# Side-chain swaps in a minibinder against MraZ

MraZ is a bacterial transcriptional regulator. The site considered here spans a largely hydrophobic patch of strands, the neighbouring loops and a helical stretch bearing both nonpolar and acidic side chains.

Target sequence: MASFKGTYVYTLDPKNRFNIPAKMRNAFIPEDHDGVVLTRGFDQCIYVYSMTEWKKLEEKFRTLSIMDGNTRKLIRLISGNAHEYDLDKQGRVVIPHTLLGFAQIEKEILIIGMLNWIEVWNPKIYEEVHRNFDLEKTAEKMVSF

Starting binder, 73 residues long: SNEDWMVLLLLAKADSYLEFRLIMADQKEREMKESGTLTKKEKKKLDEERKRLKKRKKRIGKKFNKLEKKMNQ

Structure prediction before any mutation:
Amino acid sequence: MASFKGTYVYTLDPKNRFNIPAKMRNAFIPEDHDGVVLTRGFDQCIYVYSMTEWKKLEEKFRTLSIMDGNTRKLIRLISGNAHEYDLDKQGRVVIPHTLLGFAQIEKEILIIGMLNWIEVWNPKIYEEVHRNFDLEKTAEKMVSF
Amino acid sequence: SNEDWMVLLLLAKADSYLEFRLIMADQKEREMKESGTLTKKEKKKLDEERKRLKKRKKRIGKKFNKLEKKMNQ
């Protein structure tokens, strides 16, 4: 199971590519075949999955009831916007124009490990979303002892 | 358990936000140096903010490591 960790601020190159950070790339396994899937996030950001993590998500989707409208909407959002790519030799991946538009990314990006996936954000949107939410306190309230 | 995994994820998100703020503080100092606007007062303010952020990250890191270890047992 992949464990993506870390926080990085990068700038896209002129071809809208970025390097997967080396520590995150180390969490890829041979079964990934250097493949990634990019899709829309629940927030205004981009989710990046290794191929093996993507297949786990697809398997989970197959266990959900498609008779539920919210479940269909979730599957449509994530799977319907998915783009499969290979990392190049330098560990770079291109972000398609539709995802750049959705995430409102121009040049500067924030890359965050989310254990099972990676997130790519416009740094300004990330700050706005998280400014008034105390994630540490929320996590403490969920711990039961 | 699912609750433990959710807490681990929230701790990771919290650490990411604090690291982002550290990166932004470093970027702000660099920009002020390049423009010649970094006063001693501004430098002290940034140093104090970074110190507070690092202390919070250390606390979160300890909680993350403790929970991750528990979950692997």
């Amino acid at each position: 199971m992949a464990s993506f960790k870390g926080t990085y601020v990068y700038t896209l190159d002129p071809k809208n590519r970025f390097n997967i950070p080396a520590k995150m790339r180390n969490a890829f396994i041979p079964e990934d075949h250097d493949g990634v899937v990019l899709t829309r996030g629940f927030d205004q950001c981009i989710y990046v999955y290794s191929m093996t993590e993507w297949k786990k998500l697809e398997e989970k989707f197959r266990t959900l009831s498609i008779m539920d409208g919210n479940t269909r909407k979730l599957i449509r959002l994530i799977s319907g916007n998915a783009h499969e790519y290979d990392l190049d030799k330098q560990g770079r991946v291109v972000i398609p124009h539709t995802l750049l538009g959705f995430a409102q990314i121009e040049k500067e990006i924030l890359i965050i490990g989310m254990l099972n996936w990676i997130e790519v954000w416009n740094p300004k949107i990330y700050e706005e979303v998280h400014r008034n939410f105390d994630l540490e306190k929320t996590a403490e309230k969920m711990v039961s002892f | 358990s699912n609750e433990d995994w959710m807490v681990l994820l929230l701790l990771a998100k919290a650490d990411s936000y604090l690291e982002f703020r550290l990166i932004m503080a470093d970027q702000k100092e660099r920009e002020m140096k390049e423009s010649g606007t970094l006063t001693k007062k501004e430098k002290k303010k940034l140093d104090e903010e970074r110190k507070r952020l690092k202390k919070r990250k250390k606390r979160i890191g300890k909680k993350f490591n403790k929970l991750e270890k528990k979950m692997n047992q």

Binder helix 1 supplies most of the interface, while helix 2 reaches target K5, L115, E136 and E140. All structures and changes in binding here are computed, not measured.

Each mutant is compared with the working design, the best so far, and its swaps carry forward only if it improves on that design. Swapped positions always belong to the binder.

## L8→F, L9→F, A12→P and E68→D

L8 and A12 rest against target L115, L9 meets target M114 and W117, and E68 forms a salt bridge with target K5.

With these swaps, predicted affinity falls sharply, and no reliable bound structure emerges. Proline is a likely culprit, since it lacks the backbone NH needed to continue a helix's hydrogen bonds, but its effect is not isolated.

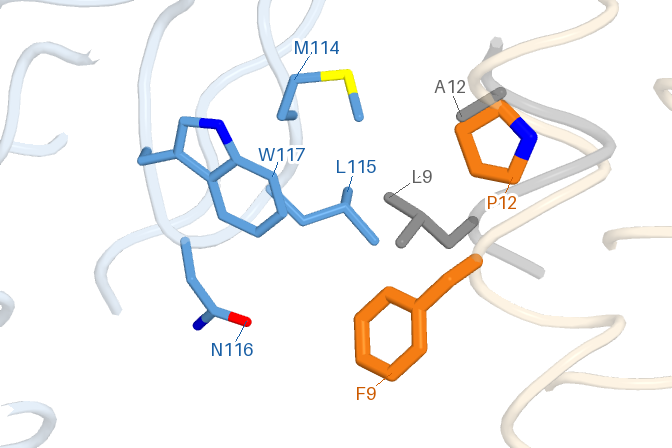
L9→F and A12→P beside target M114, L115 and W117, with old side chains gray, new ones orange and target residues blue. Dashes in these pictures mark polar contacts in a single prediction; the description keeps to bonds found in a majority of the models.

## L10→A

L10, on helix 1, lies against target A139 and M142.

Once it becomes alanine, the binder is predicted to bind more tightly, and this mutant becomes the working design. A10 keeps both contacts, while binder L11, Y17 and R56 gain contacts with target V143, L135 and E136, respectively. The smaller side chain probably lets the binder settle closer to the target's helical surface.

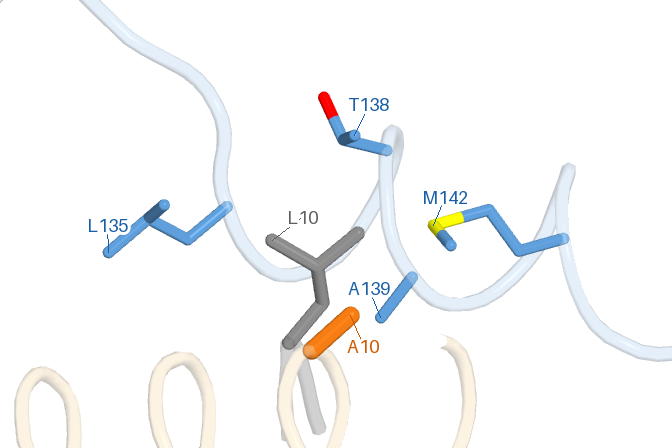
L10→A beside target L135, T138, A139 and M142.

## M6→D, L11→I, R56→E and I60→V

M6 grazes target M142, and L11 contacts target A139 and V143. R56 and I60 both meet target E136, the arginine through a salt bridge.

This mutant is a worse predicted binder than the working design. I11 shifts to target M142 and F145, the other three new residues make no lasting contact, and binder R59 also loses its bridge to E136. Placing an acid near that glutamate may contribute through repulsion.

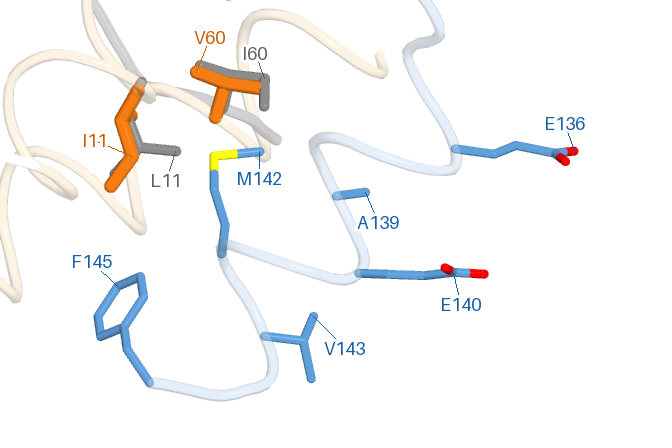
L11→I and I60→V near target E136, A139, M142, V143 and F145.

## W5→Y, L9→A, K13→R and F20→M

W5 lies on target L115 and N116, L9 on M114, L115 and W117, and K13 on M114. F20 sits among target L110, P123, Y126 and E127.

With these swaps, computed affinity drops steeply, and the binder cannot be placed with confidence. Shortening L9 and removing the ring of F20 plausibly weaken two hydrophobic anchors at once.

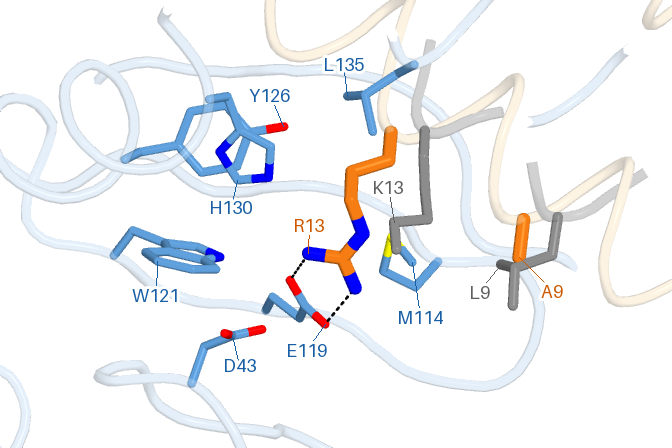
K13→R and L9→A near target M114, E119, Y126 and L135.

## W5→Y, M6→Q, S16→A and K63→L

W5 covers target L115 and N116, and M6 brushes target M142. S16 touches target I112 and hydrogen-bonds to T7, while K63 pairs with target E140.

Once these swaps are made, the modelled binder holds the target more tightly, and all four join L10→A in the working design. Y5 keeps its loop contacts and adds a hydrogen bond to target N116, Q6 stays marginal, and A16 still meets I112. L63 trades the salt bridge for packing against target V143 and F145, and binder K66 also reaches F145. The new hydrogen bond and nonpolar packing could both help, but their shares cannot be separated.

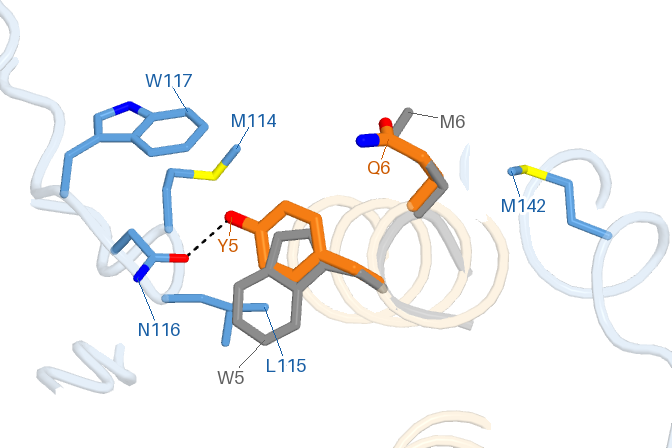
W5→Y and M6→Q near target L115, N116 and M142.

## M32→Q

M32 lies on helix 1 and has no persistent contact with the target.

The mutant is predicted to be about as good a binder as the working design, so the swap is not kept. Glutamine makes no lasting contact either, as suits a position outside the interface.

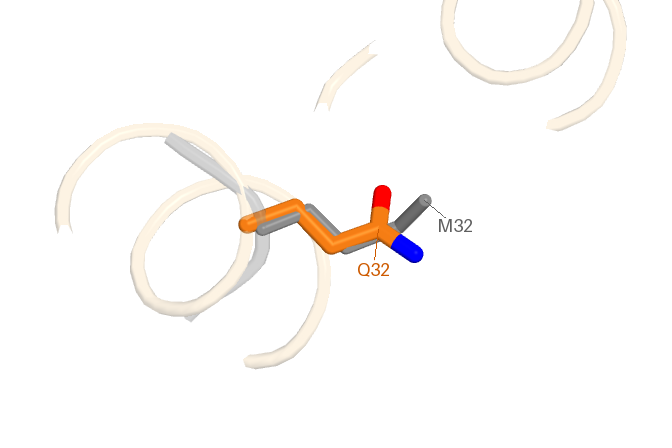
M32→Q, with no target residue close enough to draw.

## I23→Q, R56→W, I60→H and L63→V

I23 rests on target strand residues T7 and V9. R56 and I60 engage target E136, and L63 covers target V143 and F145.

With these swaps, predicted affinity falls a long way. The binder shifts: Q23 only skims the strand, W56 meets E136 and A139 without a salt bridge, H60 disengages and V63 keeps only F145. Binder V7 also leaves target M142 and V143, suggesting that the disruption spreads beyond the swapped positions.

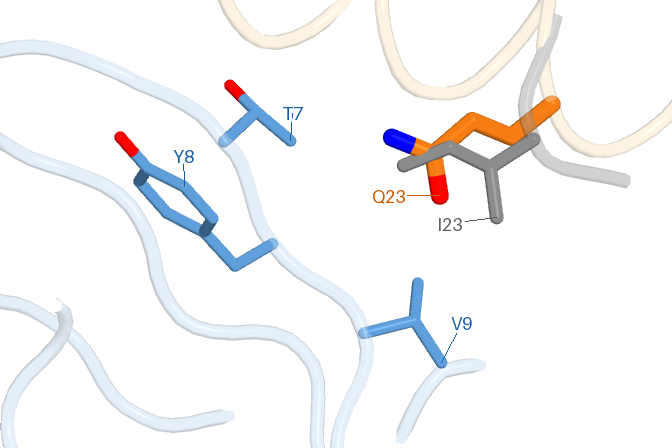
I23→Q beside target T7, Y8 and V9.

## K13→R, A14→P, Y17→W and E68→M

K13 touches target M114, and A14 faces target L135 and E136. Y17 lies against target Y126, H130 and L135, with a backbone hydrogen bond to Y126. E68 pairs with target K5.

Once these swaps are in, the binder is expected to bind far more loosely. R13 gains a salt bridge to target E119 and W17 reaches further, to E127 and R131, but the K5 bridge disappears and binder L8, L11 and F64 lose packing. Proline may distort helix 1 enough to outweigh the local gains.

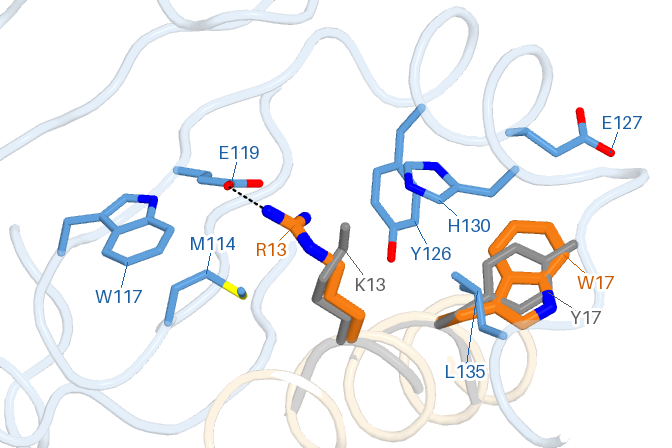
Y17→W and K13→R near target M114, E119, Y126 and H130.

## K13→S

K13 lies against target M114, without a salt bridge.

The mutant is computed to bind about as well as the working design, which retains lysine. S13 only brushes target M114, Y126 and L135, and binder L63 loses contact with target F145. The lysine's packing therefore seems to contribute little.

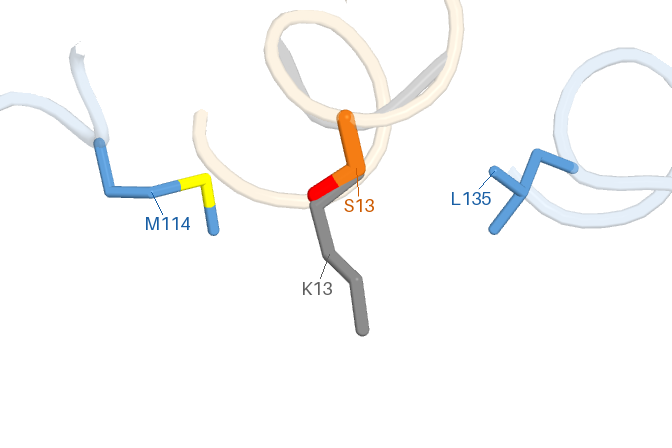
K13→S beside target M114 and L135.

## Y5→E, A12→M, F64→Y and L67→Q

Y5, A12 and F64 all meet target L115, with Y5 also bonding to N116 and F64 touching K5. L67 contacts target F145.

With these swaps, modelled affinity falls. M12 adds contact with K5, but E5 and Q67 disengage and Y64 makes only glancing contact. Binder L63 and K66 also leave F145. The more polar side chains probably suit these hydrophobic loop residues poorly.

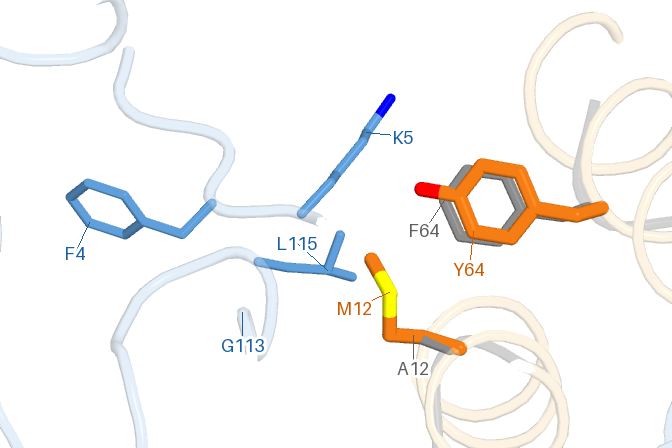
A12→M and F64→Y near target F4, K5, G113 and L115.

## Y5→Q, Q6→V, Q27→Y and L63→K

Y5 engages target L115 and N116, and L63 target V143 and F145. Q6 and Q27 just reach target M142 and E108, respectively.

Once these swaps are made, predicted binding loosens. V6 remains marginal and Y27 gains target V9, but Q5 loses the hydrogen bond and most of its packing. K63 recovers the E140 salt bridge at the expense of its nonpolar contacts. The losses at 5 and 63 plausibly outweigh the gains.

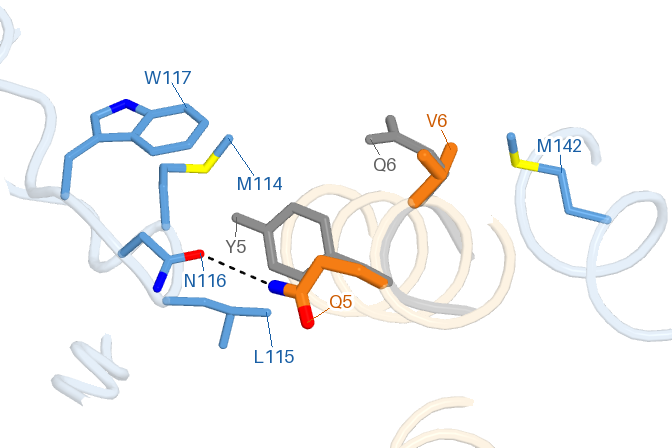
Y5→Q and Q6→V near target L115, N116 and M142.

## Y5→L, I23→N, F64→Y and E68→A

Y5 meets target L115 and N116, and I23 target T7 and V9. F64 contacts target L115 and K5, the lysine with which E68 pairs.

This mutant is a far worse predicted binder than the working design. With no dependable bound structure, the reason is uncertain, though leucine cannot supply tyrosine's side-chain hydrogen bonding, asparagine offers little nonpolar surface and alanine cannot form a salt bridge.

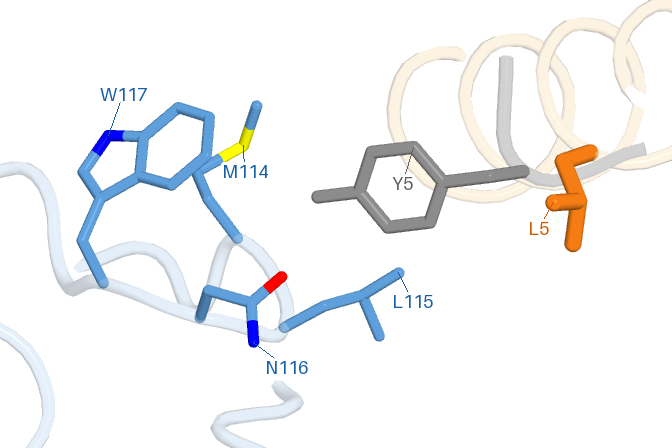
Y5→L beside target M114, L115, N116 and W117.

## Y5→Q, Y17→Q, I23→S and R56→K

Along helix 1, Y5 covers target L115 and N116, Y17 covers Y126, H130 and L135, and I23 covers T7 and V9. R56 bridges to target E136.

With these swaps, computed affinity plunges, and the binder's placement becomes uncertain. Lysine preserves the charge at 56, so the likelier cause is the loss of aromatic and aliphatic packing along helix 1.

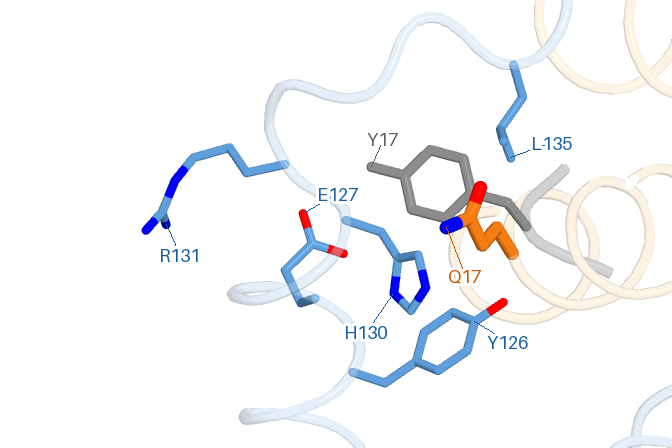
Y17→Q beside target Y126, H130 and L135.

## Y5→E, K13→S, A16→E and L63→K

Y5 sits on target L115 and N116, K13 on M114, A16 on I112, and L63 on V143 and F145.

Once these swaps are in, the binder is predicted to bind much more loosely. E5 and S13 make only faint contact, and K63 returns to target E140. E16 hydrogen-bonds to the backbone of target G6 and G113, while binder Y17 loses its bond to target Y126. Since K13→S alone is tolerated, suspicion falls on the other swaps, including a charge introduced into tight space at 16.

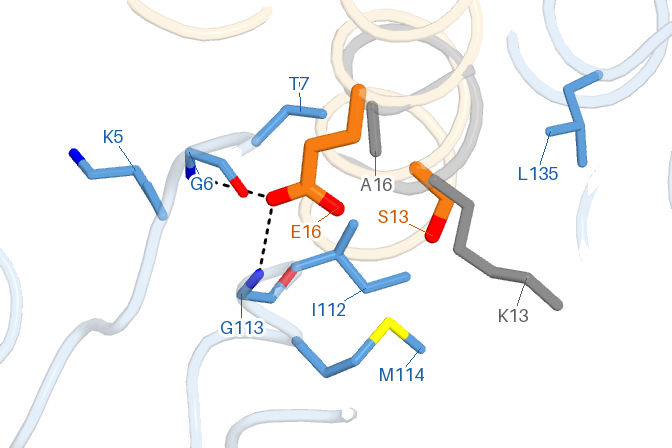
A16→E and K13→S near target G6, T7, I112, G113 and M114.

## V7→F, M24→L, I60→H and K66→M

V7 contacts target M142 and V143, and M24 grazes target V9. I60 meets target E136, and K66 target F145.

The mutant is computed to be a much poorer binder than the working design. F7 lies on A139 and V143, H60 hydrogen-bonds to E136, and L24 and M66 have no stable partner. Binder A10 and L11 lose packing, suggesting that the bulky ring displaces its neighbours from the target.

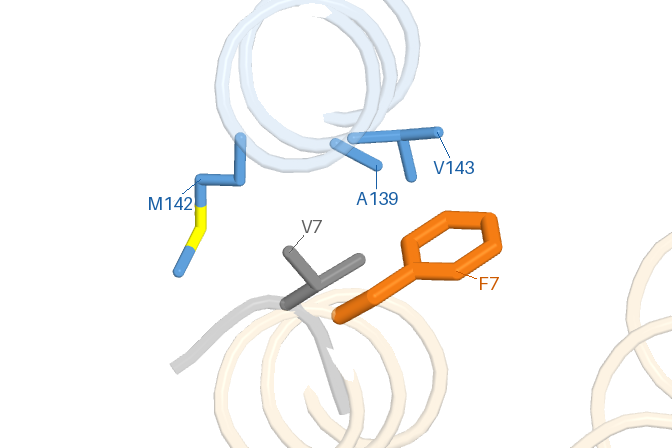
V7→F beside target A139, M142 and V143.

## A16→Y

A16 rests against target strand residue I112.

With this single swap, predicted affinity falls sharply. Y16 keeps I112, adds target G6 and G113, and hydrogen-bonds to the G113 backbone. However, binder L9, L63 and F64 lose target W117, F145 and L115, respectively. The ring probably wedges the partners apart, which fits serine and alanine being accommodated here and the glutamate mutant faring badly.

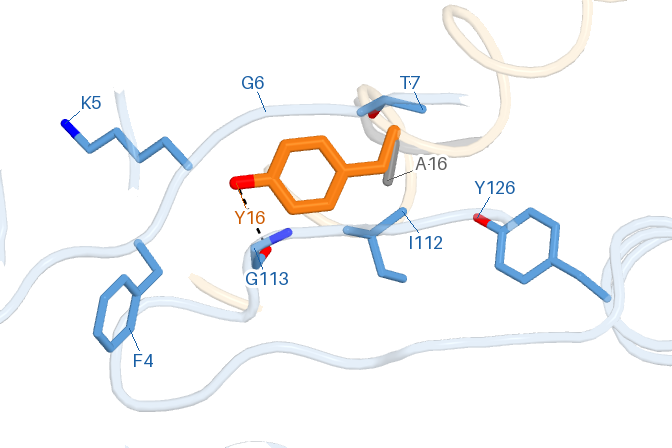
A16→Y beside target G6, T7, I112 and G113.

## A14→R, E19→L, F20→M and L63→Q

A14 faces target L135 and E136, and E19 touches target T7. F20 nestles among target L110, P123, Y126 and E127, while L63 meets target V143 and F145.

This mutant is a far weaker predicted binder than the working design, with no trustworthy bound arrangement. Crowding at 14 and poorer nonpolar packing at 20 and 63 are possible causes. Both mutants containing F20→M fare very badly, but neither isolates it.

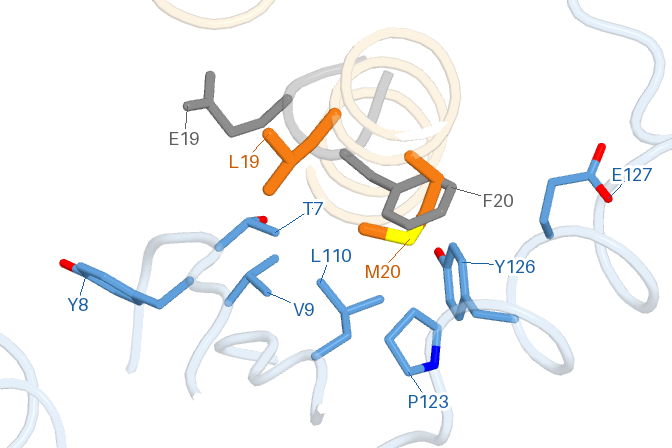
F20→M and E19→L near target T7, L110, P123 and Y126.

## The resulting design and what MraZ asks of a binder

The best design by prediction carries W5→Y, M6→Q, L10→A, S16→A and K63→L.

Final sequence: SNEDYQVLLALAKADAYLEFRLIMADQKEREMKESGTLTKKEKKKLDEERKRLKKRKKRIGKLFNKLEKKMNQ

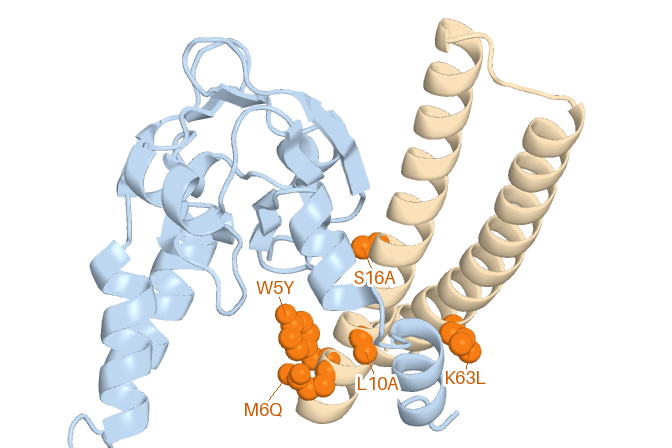
The final complex, with the target pale blue, the binder pale orange and side chains that differ from the start as orange spheres.

The predictions favor a largely hydrophobic face on helix 1, with small residues where the target comes close. Single swaps support this best at binder positions 10 and 16, where alanine outperforms leucine and tyrosine, respectively. Alanine also appears to suit 12 and 14.

Evidence for the larger side chains comes from contacts and combined swaps, so it is less direct. It favors aromatic residues at 5, against target L115 and N116, and at 17 and 20, around target Y126, with aliphatic residues at 7, 8, 9, 11 and 23. On helix 2, it favors leucines at 63 and 67 near target F145, phenylalanine at 64 against target L115, arginines at 56 and 59 opposite target E136 and E140, and glutamate at 68 opposite target K5. Position 13 tolerates serine, and 32 tolerates glutamine.

The predictions argue against proline within helix 1, bulk at 7 or 16, polar replacements for the hydrophobic anchors and an acid facing target E136. A new contact is worth little if it costs the surrounding interface its fit.